Interviewer: What surface does this nanobody cover on its target, a DUF533 domain-containing protein from Clostridium?

The target sequence is: MQINEILKTETAKRNFLMGLVFLAKVDGVVDETERTFFLNAASSLQLSSESVNEINSCWNKEVMPEINFDNKEEKLFFILQAVQLCSVDGGYTEKERLFIHELAKKLGLKSDSVEKIEAWVERGIQWQAEGNQLLKMEA

The starting nanobody is: QVQLQESGGGLVQPGGSLRLSCAASGDIFNAKYLGWYRQSPGKQRELVATIIGFFLTFHVYSVKGRFTISRENAKNAWYLQMNSLKPEDTGVYYCHAYFGRGRSSWGQGTQVTVSS

Backbone model:
Amino acid sequence: MQINEILKTETAKRNFLMGLVFLAKVDGVVDETERTFFLNAASSLQLSSESVNEINSCWNKEVMPEINFDNKEEKLFFILQAVQLCSVDGGYTEKERLFIHELAKKLGLKSDSVEKIEAWVERGIQWQAEGNQLLKMEA
Amino acid sequence: QVQLQESGGGLVQPGGSLRLSCAASGDIFNAKYLGWYRQSPGKQRELVATIIGFFLTFHVYSVKGRFTISRENAKNAWYLQMNSLKPEDTGVYYCHAYFGRGRSSWGQGTQVTVSS
């Protein structure tokens, strides 16, 4: 599903990327590669220079600005991508999980919805790992 | 240390198509970011297309609608489909994988030349 199909406004796209920057920072390690990828993402969405600067400034901020979205689909899309991003970076830690649940609560999402997203992502990772192991089995 | 190898470069006429492949020696499904960079003579390497996490794809505006990044987990590879090629797309294309905490792997590069 394409980001432009779900996120319609510049504000929604900016808030989406700002949220993901803070999620990338949760483990406390930040490097220039991550900044480059998110700068490219912001530019590819043709966001204003003001929005790009705001997103990029999040790498140096301690406190996440309050972010919101216009509808439930955008909120669920954000949480889905957040869980996925956290899950590829050395596994989905309890610190990351607590952070995501707090964000979802502030967005007005039910914890049950977040848990369904988490379960779906975990099943997908397990499915991929099992497929890779099948290629290594003795036949 | 995951090793990366590009393939699919070559000489093509304007308007033509090429598909670049990046094959990895290790699992890439845990990669935080996957990318394709290009470098024209005398210019800095630029990030052209990215996958962030599993599904978020982004393309630099100059290639949007013409290039498509994709991944194929079963083959432990990702691709850059390049359509409607222009002479300004000429350059060396590098694949890149980022695994977090400063851990990157780069391919050796594949030449793409678009000329009439």

Designer: A mostly helical surface, with hydrophobic residues such as Phe37, Phe38, Leu85 and Trp120 alongside the acidic Asp31, Glu34 and Asp89. All three CDRs and some framework residues reach it. Numbering runs sequentially along each chain, with no antibody scheme. Every structure and binding effect here is a computed prediction, not a laboratory measurement.

Interviewer: Binder Phe54, in CDR2, rests against the target's Gln84, Val88 and Ile125. What is the impact of F54W on binding strength?

Designer: Predicted binding strength increases. Tryptophan gives up Val88 but reaches the target's Trp120, Val121 and Gly124, and makes a backbone hydrogen bond to Gln84. The larger ring probably covers this hydrophobic patch more fully. The swap carries forward.

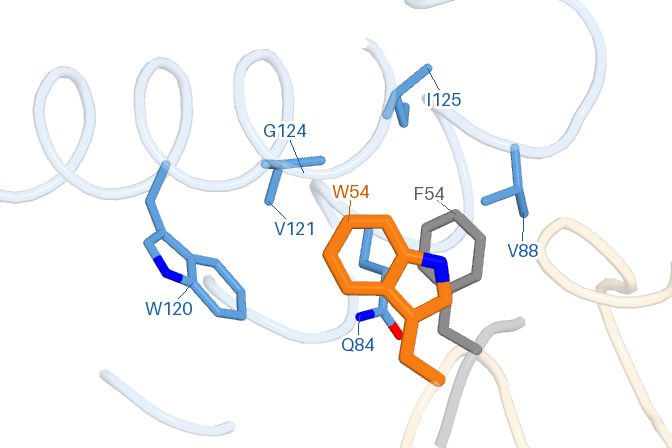
F54W beside target Gln84, Trp120, Val121 and Ile125, with the old side chain gray, the new one orange and target residues blue. These views use one predicted model apiece and draw its polar contacts as dashes; the discussion ignores those that don't recur across predictions.

Interviewer: In CDR1, Asn30 now lies against target Val88. Before I put N30G on the order sheet, does it hurt binding?

Designer: No, it is predicted to be essentially neutral. Glycine only grazes the target's Val88 and Asp89, but binder Trp54 picks up Val88, which may compensate. Asn30 stays.

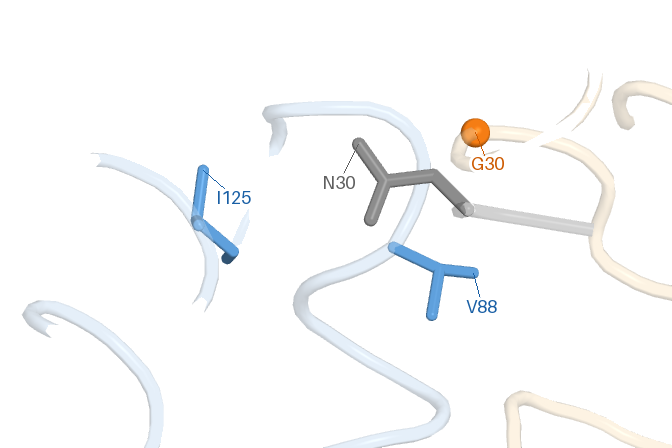
N30G with target Val88 and Ile125.

Interviewer: Phe55 in CDR2 contacts the target's Leu80 and Trp120 and hydrogen-bonds to Met1, backbone to backbone. Does F55I give better affinity than the best design so far?

Designer: No, predicted affinity is about equal. Isoleucine keeps the backbone bond and loses both side-chain contacts, suggesting that the ring contributes little. Phe55 stays.

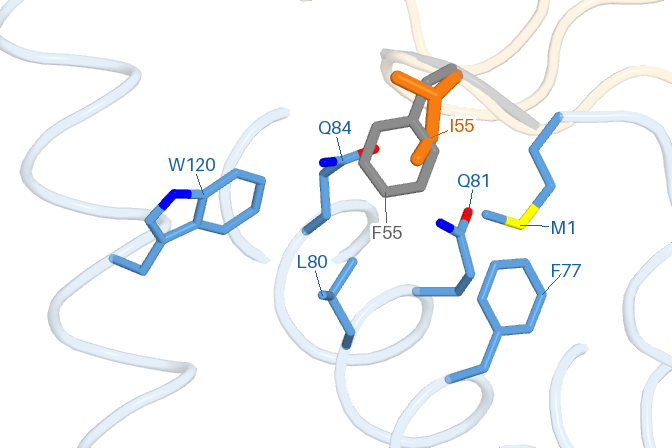
F55I with target Met1, Leu80 and Trp120.

Interviewer: Tyr98 in CDR3 hydrogen-bonds to target Asp31 and lies against it, Thr33 and Glu34. I'm curious whether Y98T leaves the target bound more firmly.

Designer: Yes, more firmly in the model. Threonine only brushes Thr33 and Glu34, but the binder's Arg101 gains a backbone hydrogen bond to Asp31, its Lys32 settles against Glu34, and its Tyr37 meets target Asn40. Removing the bulky ring may let these neighbors seat better. Y98T joins F54W.

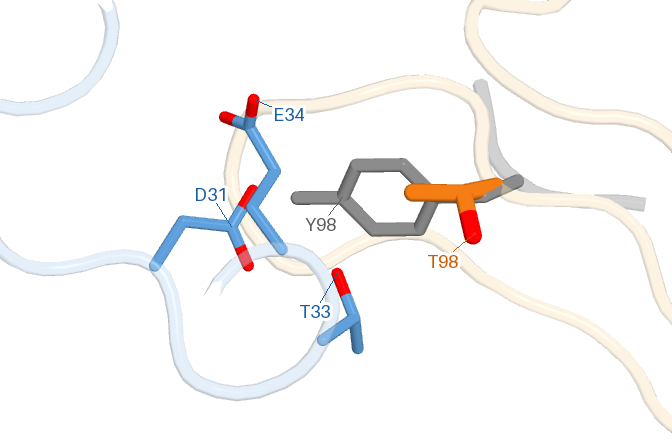
Y98T with target Asp31, Thr33 and Glu34.

Interviewer: Lys32 in CDR1 forms salt bridges with the target's Glu34 and Asp89 and touches Leu85. How does K32F affect binding strength?

Designer: Predicted strength falls sharply. Phenylalanine retains only Leu85, and binder Tyr33 also loses its hydrogen bond to Glu34. The two carboxylates apparently need a positive partner, which a neutral ring cannot be.

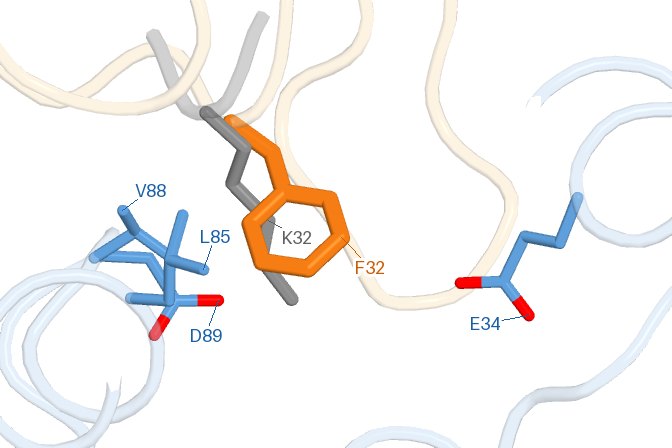
K32F with target Glu34, Leu85 and Asp89.

Interviewer: Next door, Tyr33 hydrogen-bonds to target Glu34 and nestles against Phe37, Phe38 and Leu85. Before I order Y33M, does binding suffer?

Designer: Yes, predicted binding suffers badly. Methionine still reaches Glu34, Phe37 and Phe38, but loses the hydrogen bond and Leu85. Tyrosine likely suits this spot because it offers both a ring for the hydrophobic residues and a hydroxyl for the acid.

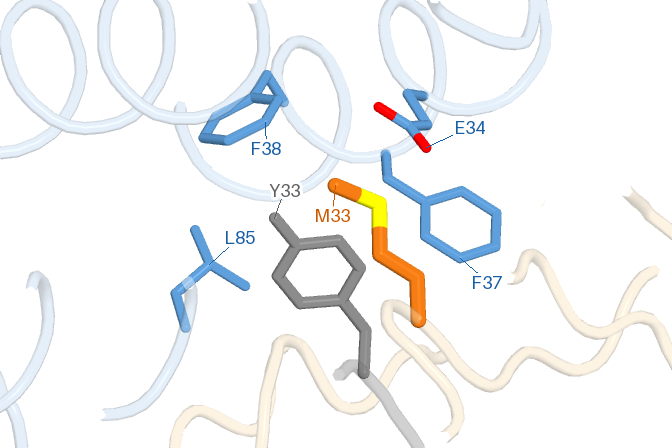
Y33M with target Glu34, Phe37, Phe38 and Leu85.

Interviewer: Gly102 in CDR3 makes a backbone hydrogen bond to target Asp31. Does G102Y improve on the affinity of the best design so far?

Designer: No, computed affinity is far poorer. That bond disappears, and tyrosine merely skims the target's Val29 and Asp31. Binder Lys32 also loses its packing against Glu34 and Leu85. The loop may need glycine's flexibility to present its backbone.

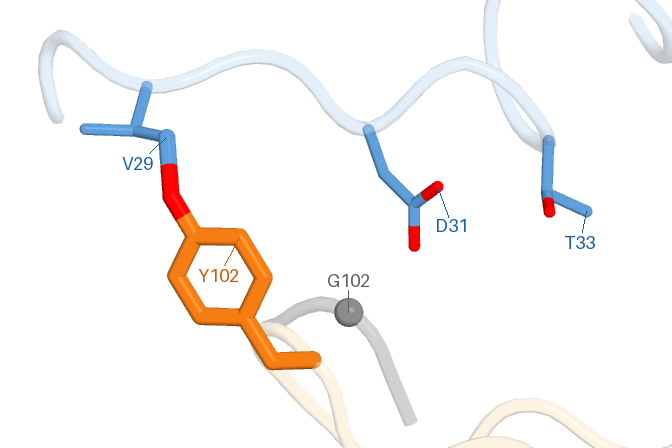
G102Y with target Val29, Asp31 and Thr33.

Interviewer: Ile52 in CDR2 sits against the target's Phe37 and Leu85. I wonder whether I52E holds the target more firmly.

Designer: No, much less firmly, by prediction. Glutamate keeps both contacts and adds a backbone hydrogen bond to target Gln81, but binder Lys32 loses its salt bridge to Asp89. A negative charge among hydrophobic side chains is probably costly.

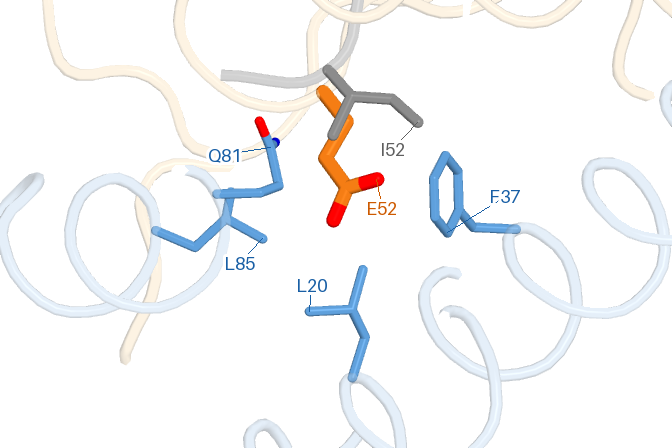
I52E with target Leu20, Phe37, Gln81 and Leu85.

Interviewer: Take the same isoleucine, against Phe37 and Leu85. What does I52V do to binding strength?

Designer: Predicted strength drops steeply. Valine touches both residues too, yet binder Lys32 loses its packing against Glu34 and Leu85, and Tyr33 its hydrogen bond to Glu34. Charge therefore cannot explain both results at this position. Isoleucine's exact shape may help hold CDR1 in place.

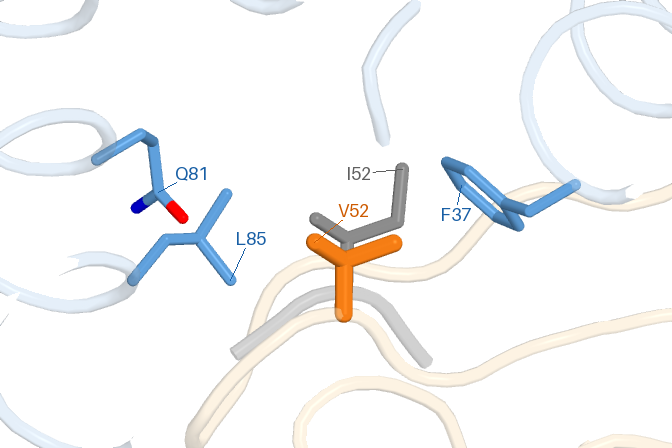
I52V with target Phe37, Gln81 and Leu85.

Interviewer: Gly100 in CDR3 has only glancing contact with the target's Asp31 and Asp89. Before G100Y goes on the order sheet, does it hurt?

Designer: Yes, it greatly weakens predicted binding. Tyrosine reaches the target's Asp27, Asp89 and Gly90, but binder Arg101 loses its backbone bond to Asp31, and Lys32 its packing against Glu34. The ring seems to win its contacts by displacing more useful ones.

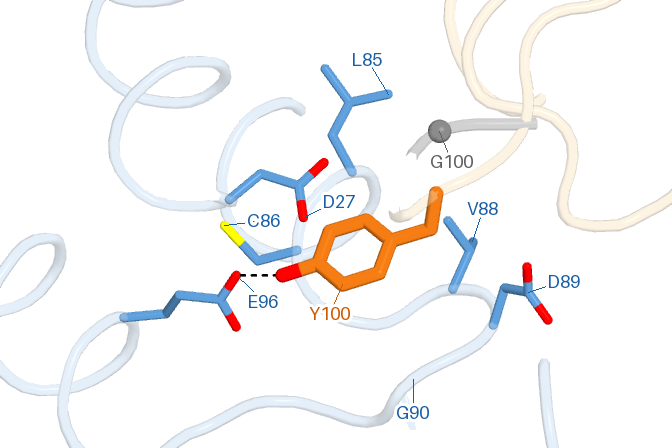
G100Y with target Asp27, Asp89 and Gly90.

Interviewer: Leu56 in CDR2 is tucked among the target's Ile3, Phe16, Phe77 and Gln81. Does L56R give better affinity?

Designer: No, predicted affinity is far poorer. The model cannot place this variant reliably, so there are no new contacts to trust. A long, charged side chain is presumably a poor fit for this largely hydrophobic pocket.

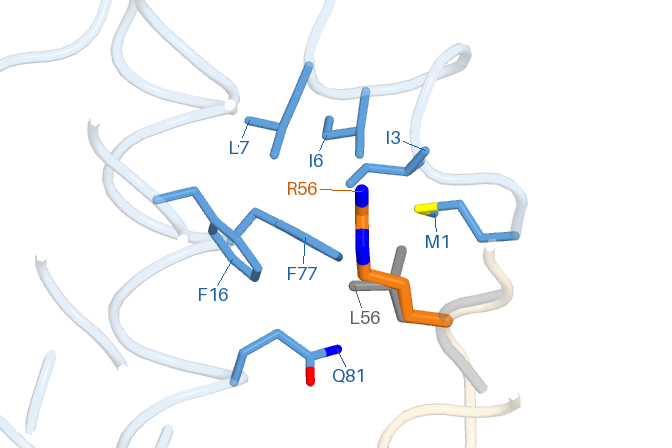
L56R laid onto the earlier design's pose, with target Ile3, Phe16, Phe77 and Gln81.

Interviewer: His59 in CDR2 just brushes target Gln2. I'm curious whether H59S gives a firmer hold than the best design so far.

Designer: Yes, the modelled hold is firmer. Serine itself only grazes target Ser44, but the binder's framework residues Leu47 and Tyr61 gain backbone hydrogen bonds to Ser44, and Ile52 gains one to Gln81. A smaller side chain may let this face settle closer. H59S carries forward with F54W+Y98T.

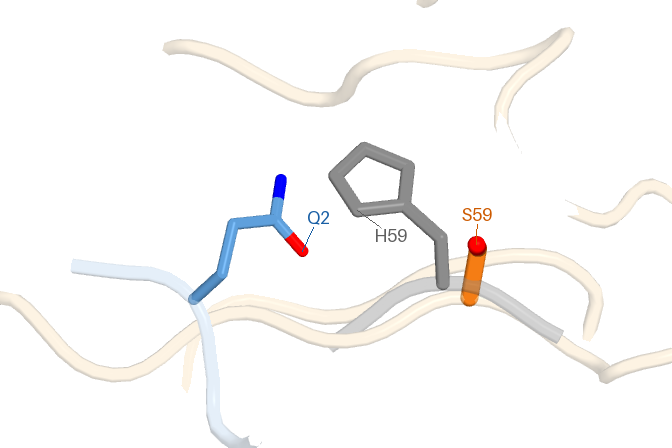
H59S with target Gln2.

Interviewer: Thr50 in CDR2 leans on target Phe37. What is the impact of T50K on binding strength?

Designer: Predicted strength decreases greatly. Lysine still touches Phe37, but binder Tyr33 loses that ring, and Lys32 loses its packing against Glu34 and Asp89. The longer, charged side chain probably crowds its neighbors.

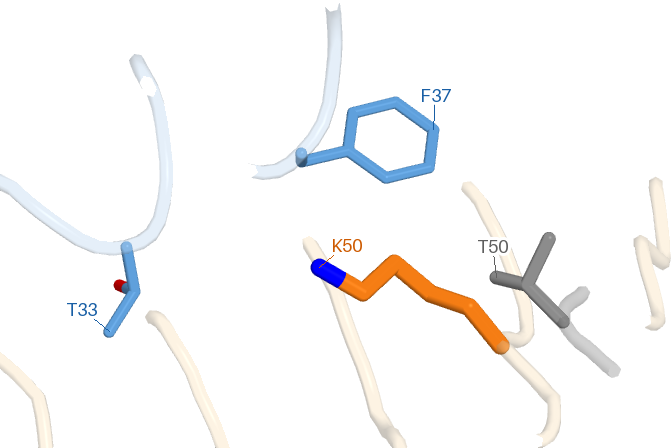
T50K with target Thr33 and Phe37.

Interviewer: Binder Ser59 has just that faint contact with target Ser44. If I order S59T, does it hurt binding?

Designer: No, the prediction is essentially neutral. Threonine grazes Ser44 in the same way, although binder Tyr61 loses its backbone bond there. Either small side chain seems acceptable, and that bond alone is unlikely to explain serine's advantage over histidine. Ser59 stays.

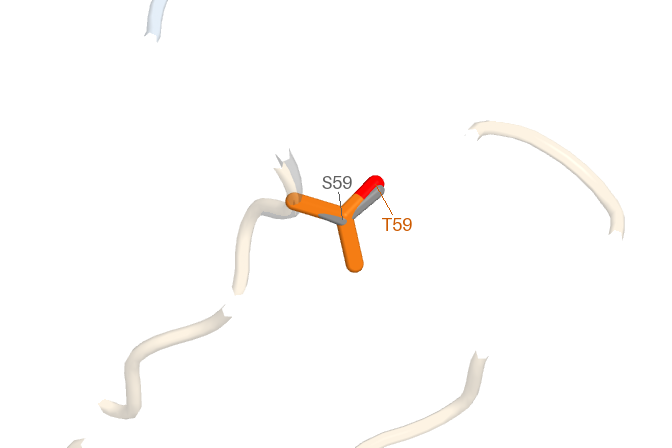
S59T, with no target residue close enough to be drawn.

Interviewer: Gly53 in CDR2 makes only light contact with the target's Gln84 and Leu85. Does G53Q give better affinity than the best design so far?

Designer: No, expected affinity is much poorer, and no dependable binding arrangement emerges. With no contacts to read, I can only infer that the loop lacks room for glutamine or needs a backbone shape that glycine allows.

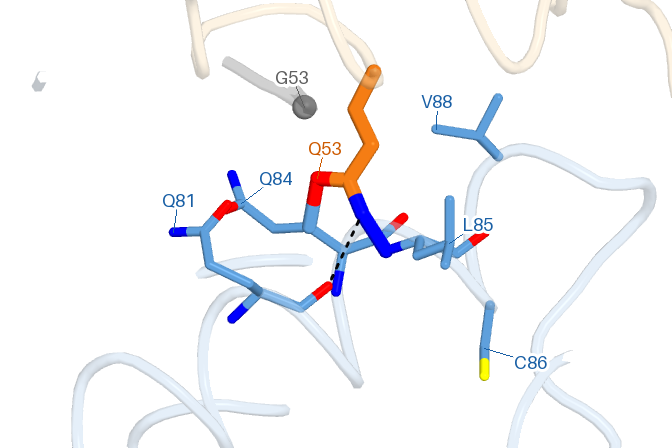
G53Q with target Gln81, Gln84, Leu85 and Val88.

Interviewer: Back to Leu56, among the target's Ile3, Phe16, Phe77 and Gln81. I'd like to know whether L56I binds more firmly.

Designer: No, less firmly in the model, though the drop is smaller than with arginine. Isoleucine gains target Met1 but loses Phe16, and binder Leu47 lets go of the target's Ala41 and Ser44. Shape seems to matter as well as hydrophobicity: branching nearer the backbone may keep isoleucine from filling the pocket.

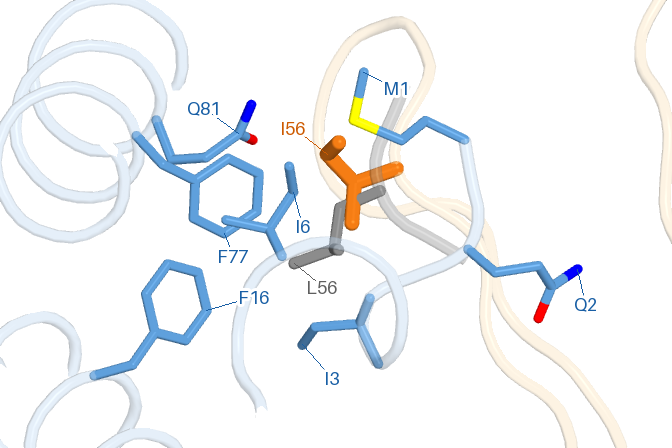
L56I with target Met1, Ile3, Phe16, Phe77 and Gln81.

Interviewer: Which design comes out best overall?

Designer: The one carrying F54W+Y98T+H59S. Its predicted binding is far better than that of the starting design, and its interface is modelled with confidence.

Its sequence is: QVQLQESGGGLVQPGGSLRLSCAASGDIFNAKYLGWYRQSPGKQRELVATIIGWFLTFSVYSVKGRFTISRENAKNAWYLQMNSLKPEDTGVYYCHATFGRGRSSWGQGTQVTVSS

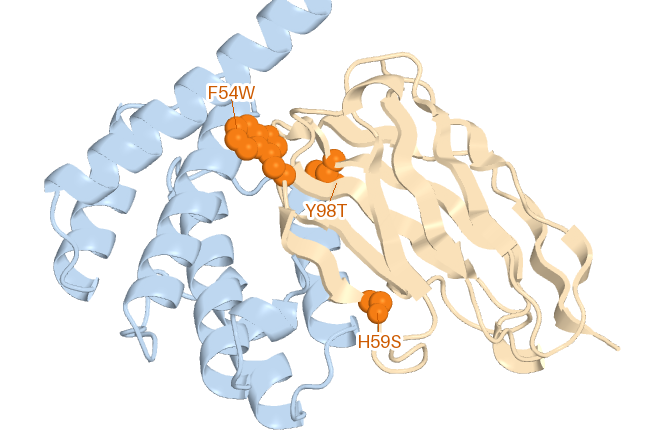
The whole final complex, with the target pale blue, the binder pale orange and the side chains that differ from the start as orange spheres.

Interviewer: So what does this target want from a binder?

Designer: The predictions favor hydrophobic side chains of the right shape in CDR2: tryptophan at 54 across the patch around target Trp120 and Ile125, leucine at 56 in the pocket by Phe16 and Phe77, and isoleucine at 52 against Phe37 and Leu85. In CDR1, they favor lysine at 32 to bridge the target's Glu34 and Asp89, and tyrosine at 33 to bond with Glu34 while covering Phe37 and Phe38.

Elsewhere they favor small residues, which seem to let neighbors and the backbone reach the target: threonine at binder positions 50 and 98, serine or threonine at 59, and glycine at 53, 100 and 102. Positions 30 and 55 each tolerate the swap tried.

The predictions argue against charges at 50, 52 or 56, bulk in place of those three glycines, and swaps that loosen the hold of Lys32 and Tyr33 on the target. Even conservative swaps at 52 and 56 cost predicted binding, so judge a side chain by what happens to its neighbors as well as by what it touches.